User: The target is the saposin B-type domain of Caenorhabditis elegans saposin-like protein 11.

Target sequence: GNMVCDICEKVIGVLTTRLLEIIQKFRVEADKFLTKLCTSLTSNPKTLTVGTMCVMFKGNIMDTIFKGFDGLKKNLEPVSFCKHVPFCK

Starting minibinder: SEREREKAFFRSVKAFLELLAEVVREQAEEVVGGDPDKLRKTLSFLSLIVDIFDFLFEFLFGGDDD

A model of the two together, with the target as the first chain:
Amino acid sequence: GNMVCDICEKVIGVLTTRLLEIIQKFRVEADKFLTKLCTSLTSNPKTLTVGTMCVMFKGNIMDTIFKGFDGLKKNLEPVSFCKHVPFCK
Amino acid sequence: SEREREKAFFRSVKAFLELLAEVVREQAEEVVGGDPDKLRKTLSFLSLIVDIFDFLFEFLFGGDDD
Repeated sequence: GNMVCDICEKVIGVLTTRLLEIIQKFRVEADKFLTKLCTSLTSNPKTLTVGTMCVMFKGNIMDTIFKGFDGLKKNLEPVSFCKHVPFCK
Repeated sequence: SEREREKAFFRSVKAFLELLAEVVREQAEEVVGGDPDKLRKTLSFLSLIVDIFDFLFEFLFGGDDD
């Protein structure tokens, strides 16, 4: 609870907010990309098996990305992150 | 353990993404119509996704192996 702690939490809060915006944009673009790729793969007999797996597992791919980013977000939570700064016990 | 199951699942998803990239390379005519620009963009974005998986895996689990 001092001025250095307050500044740290504010700066990290701004960075975390921007990071979450970037992550959400990536999620949208990755989802669009995988949908298009899976559809292309299912449209061709030579790749139908892999395309079918792609469609079935697209959700798991996206969920795994989000699980990874949720872990990252926990480590960037402003109060928790700033506890590692010497003046912010 | 749950942590080891999480690692294994993460590795399995990454391995599937690498399989997709391999199939795109091997079947470029079937997948992207042989268009070199579409092939490059498709492989580049898959590579980006794989790189993000590598980064997240190391960030989340890197201490286990070091």

Advisor: All structures and outcomes here are computed predictions rather than measurements, so real binding may differ.

User: In the binder's second helix, T42 rests against target F33. What does the mutation T42L do?

Advisor: Predicted binding is sharply reduced. The binder no longer has a reliable placement on the target, so there are no new contacts to read. Leucine is larger than threonine and lacks its hydroxyl, and either difference could matter beside target F33. The starting design remains the template.

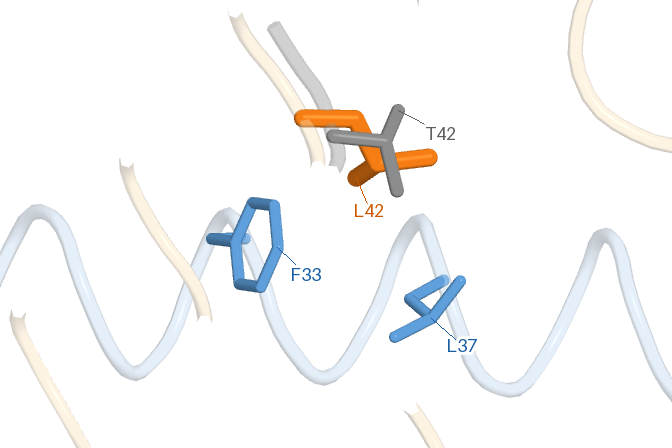
Binder mutation T42L, with the old side chain in gray, the new one in orange, and target F33 and L37 in blue. Dashes in these pictures mark polar contacts in a single prediction; a bond that most other predictions lack is treated as absent in the text.

User: What about L19Y with I49M? L19, in the first helix, has no stable target contact, while I49, in the second, touches target F26 and F33.

Advisor: The modelled interface improves, and this candidate becomes the template. Y19 reaches target V50, M49 lies against target F33 and L34, and binder Q27 loses target K46. Tyrosine may extend the buried surface, and flexible methionine may fit its hydrophobic surroundings better, but their contributions cannot be separated.

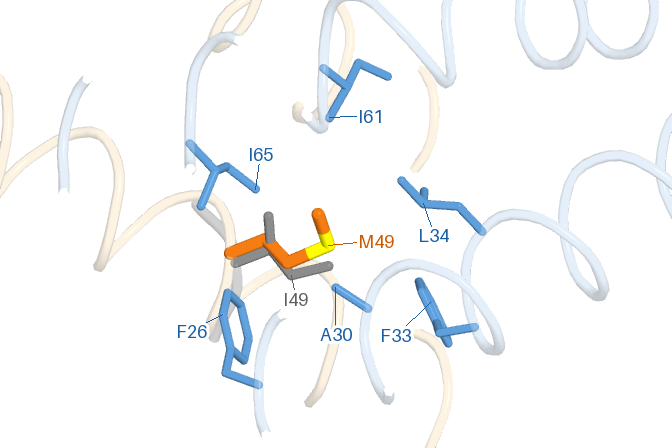
I49M among target F26, A30, F33, L34, I61 and I65.

User: L20 meets target C54, and T42 meets target F33. How does L20S plus T42I fare?

Advisor: The modelled interface deteriorates severely, leaving no dependable bound arrangement. Serine removes hydrophobic bulk from the first helix, which could be costly. This is also another large loss involving a bigger, nonpolar residue at position 42, although either mutation could be responsible.

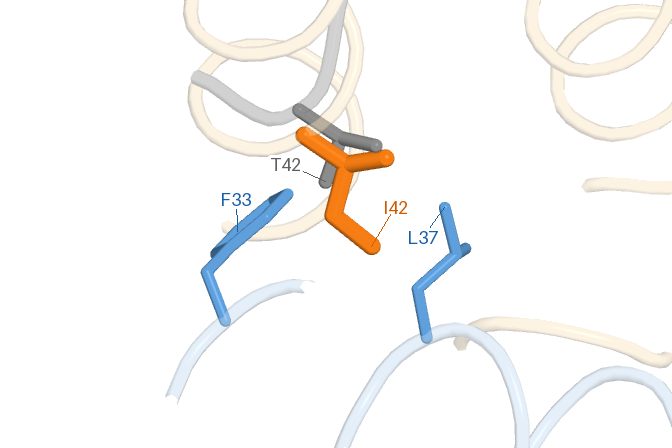
T42I beside target F33 and L37.

User: Another candidate pairs V31I with F45N. V31 touches target L41 and has a backbone hydrogen bond to target S40, while F45 covers target F26, A30 and F33. What happens?

Advisor: Predicted binding is reduced, so the template stays. I31 keeps target L41 but loses the hydrogen bond, and N45 retains only target F33. Binder Q27 and F59 gain target K46 and L76, respectively. The larger isoleucine may displace the backbone, or asparagine may suit this patch poorly; the pair leaves that open.

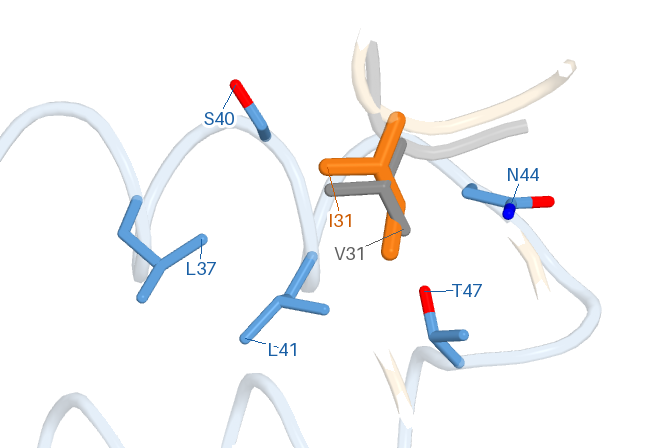
V31I with target L37, S40, L41, N44 and T47.

User: E30 sits against N44 in a target loop. What comes of shortening it with E30D?

Advisor: Predicted binding is essentially unchanged. D30 keeps target N44 and forms a salt bridge with target K46. Elsewhere, binder M49 gains target F26 and binder I52 loses target F69. Either acidic side chain seems to suit this loop, and the template keeps E30.

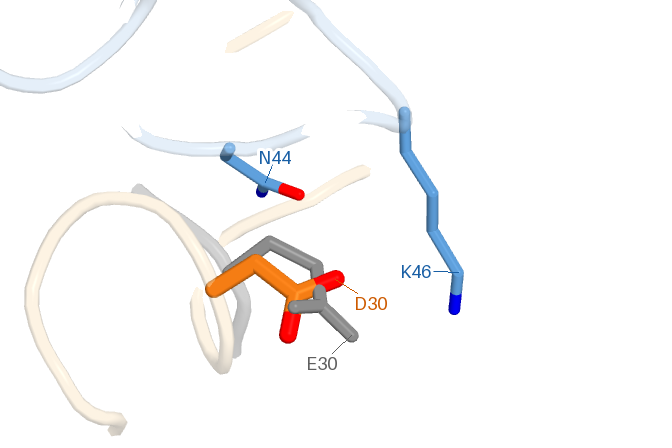
E30D near target N44 and K46.

User: Early in the first helix, F9 contacts target N60. What does F9R do?

Advisor: It improves predicted binding, and R9 joins the template. The contact with target N60 disappears, and the arginine sits near target K67, a like charge that would ordinarily repel it. Binder I52 gains target I65, perhaps through a small shift in fit, but the contacts do not really explain the gain.

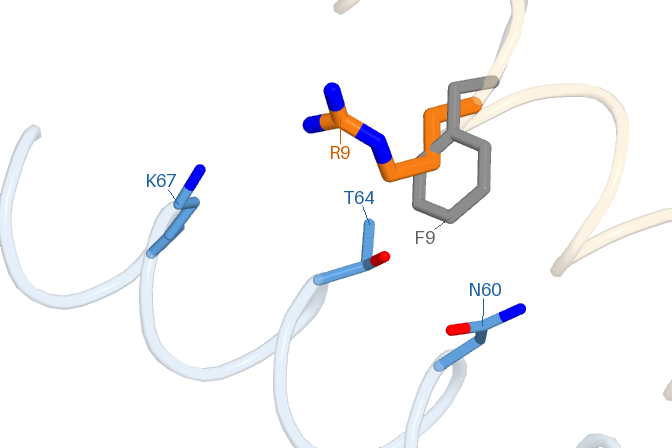
F9R with target N60, T64 and K67.

User: F53, in the second helix, presses on target T64 and I65. How does F53V compare?

Advisor: The modelled interface improves, so V53 is carried forward. Valine touches only target I65, binder I52 gives up that same residue, and binder R9 is no longer close to target K67. A smaller side chain may let the helices settle more comfortably against the target, even with less direct contact.

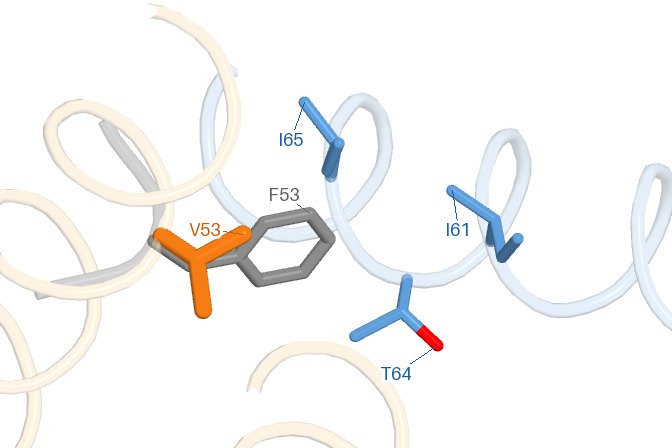
F53V facing target I61, T64 and I65.

User: And V13T, where the valine lies against target I61 and T64?

Advisor: There is no appreciable change in predicted binding, and V13 stays. T13 holds target I61 but loses target T64, while binder K38 comes near the like charge of target K36. Threonine has nearly the shape of valine, which probably makes its hydroxyl tolerable.

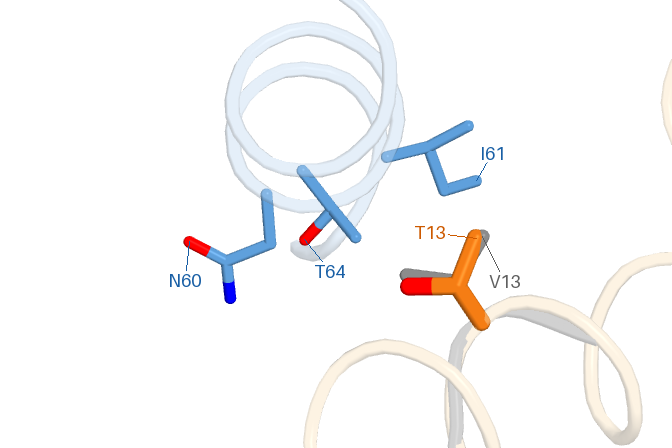
V13T beside target N60, I61 and T64.

User: I52 touches two target aromatics, F26 and F69. What is the effect of I52F?

Advisor: This candidate has reduced predicted binding and is set aside. F52 keeps both partners and adds target I65, and binder L48 gains target F26. However, binder F16, L17 and L56 lose target F57, I61 and G68, respectively. The ring may act as a wedge, gaining local contact while loosening both helices.

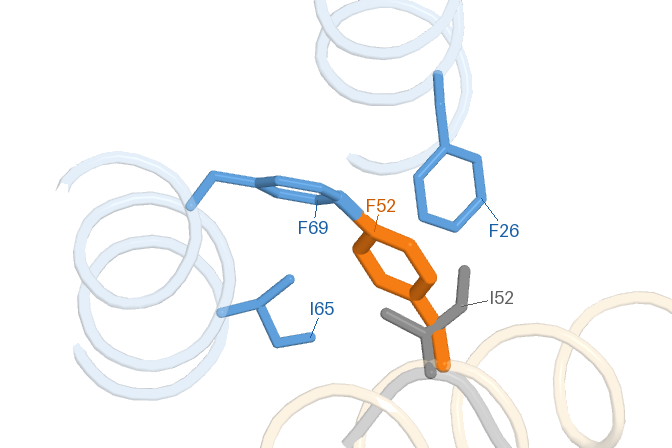
I52F among target F26, I65 and F69.

User: What if that isoleucine, against target F26 and F69, shrinks through I52V?

Advisor: Predicted binding holds about level, and the template retains I52. Valine still reaches both aromatics, while binder V13, L48 and L56 pick up target F57, F26 and L72, respectively. The site seems to accept a smaller branched residue more readily than a bulky ring.

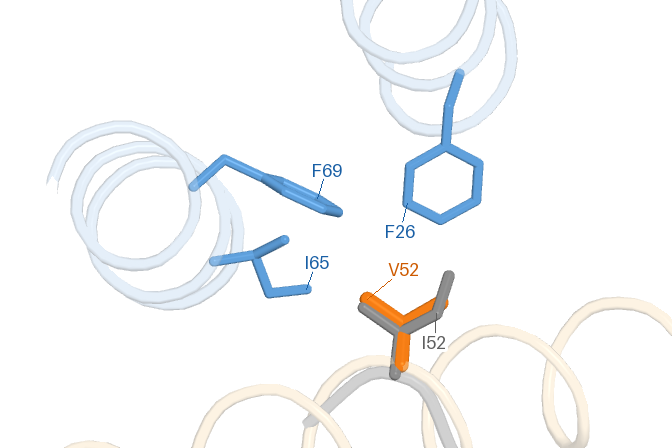
I52V among target F26, I65 and F69.

User: F45 now spans target F26, E29, A30 and F33, and L48 only grazes target F26. What about F45K with L48V?

Advisor: Together they leave predicted binding about the same, and neither is kept. K45 touches only target F33, and V48 has no lasting contact. The ring at 45 therefore appears dispensable, perhaps because lysine's long carbon chain supplies enough packing. That casts some suspicion on V31I in the earlier pair, though asparagine and lysine need not behave alike.

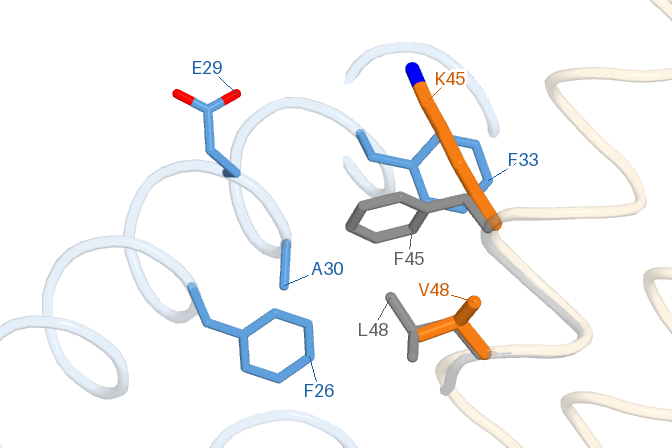
F45K and L48V with target F26, E29, A30 and F33.

User: Toward the end of the second helix, F59 leans on target L72 and N75. How does F59I do?

Advisor: The modelled interface is neither better nor worse, so F59 remains. Isoleucine just brushes target L72, binder L60 loses target G71, and binder R9 again approaches target K67. Packing at this edge probably contributes little.

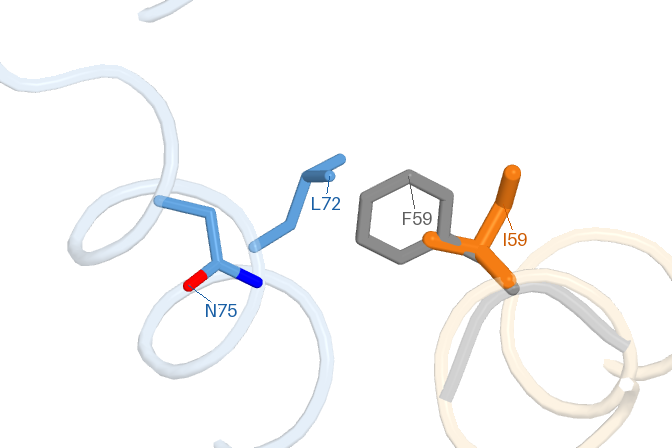
F59I next to target L72 and N75.

User: F10 contacts target T64. What follows from F10L?

Advisor: Predicted binding is effectively unchanged, and the template keeps F10. Leucine preserves the contact, suggesting that an aliphatic side chain is sufficient. Binder E2 forms a salt bridge with target K67, which binder R9 also nears, while binder L17 and E30 lose their packing against target I61 and K46, respectively.

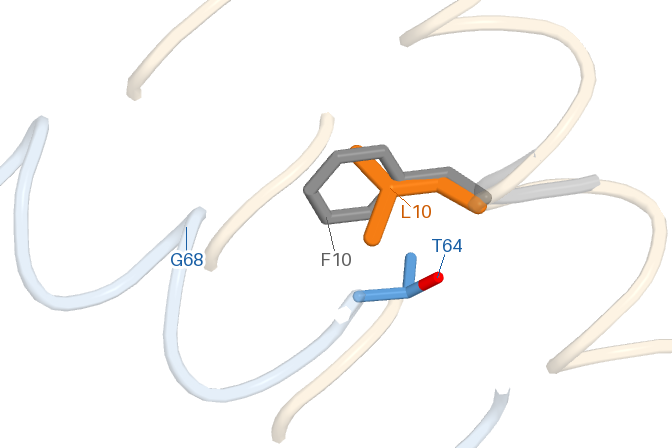
F10L near target T64 and G68.

User: V24 scarcely reaches target L37, and L60 lies over target G68 and G71. What do V24I and L60F do together?

Advisor: The candidate roughly matches the template in predicted binding and does not replace it. I24 makes fuller contact with target L37, and F60 covers the same glycines. Binder E30 gains a hydrogen bond to target N44 but stops packing against target K46, and binder L20 loses target C54. These gains and losses may cancel.

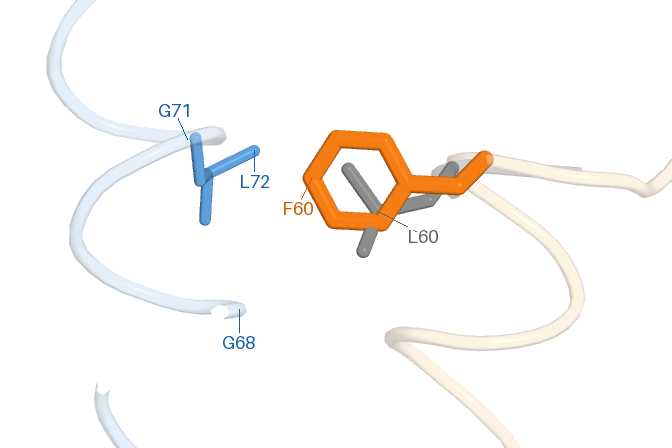
L60F with target G68, G71 and L72.

User: With F45 across target F26, E29, A30 and F33, what does F45W bring?

Advisor: It makes little difference to predicted binding, and F45 stays. Tryptophan covers the same residues, while binder V13 gains target F57 and binder L60 loses target G68. There seems to be room for a larger ring but no reward for it.

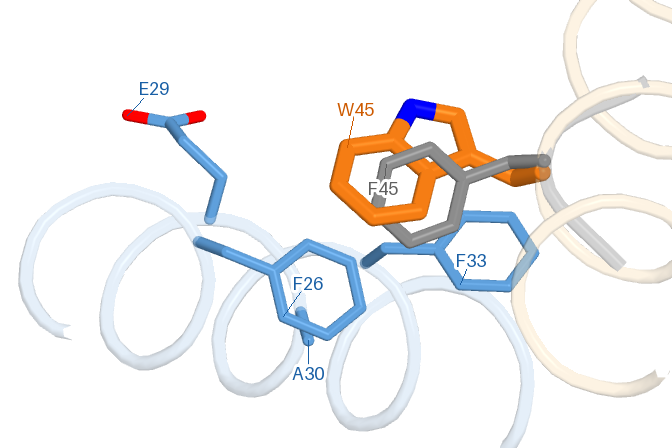
F45W against target F26, E29, A30 and F33.

User: Which design ranks highest overall?

Advisor: The template carrying F9R, L19Y, I49M and F53V, whose predicted binding is greatly improved over the start and whose interface is modelled with confidence.

Its sequence: SEREREKARFRSVKAFLEYLAEVVREQAEEVVGGDPDKLRKTLSFLSLMVDIVDFLFEFLFGGDDD

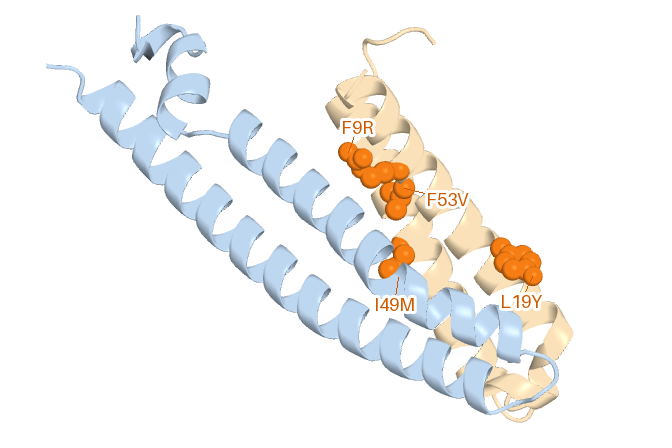
The whole final complex, with the target in pale blue, the binder in pale orange, and side chains that differ from the start as orange spheres.

User: What does this target want from a binder?

Advisor: The predictions favor two helices with a mostly hydrophobic face. On the first, V13, F16, L17 and L20 cover the target patch of M53, C54, F57, I61 and T64, while Y19 and V23 meet target V50. Either acid at binder position 30 can pair with target K46, and binder V31 sits against target S40 and L41. On the second helix, T42, L46 and M49 gather around target F33, and I52, V53 and L56 cover target F26, I65 and F69.

The preferred choices are arginine at 9, tyrosine at 19 together with methionine at 49, threonine at 42, isoleucine or valine at 52, and valine at 53. Positions 10, 13, 45 and 59 tolerate some variation. The predictions argue against leucine at 42, phenylalanine at 52, and the pairs L20S with T42I and V31I with F45N. At 52 and 53 especially, they favor compact branched side chains over aromatic rings that touch more of the target.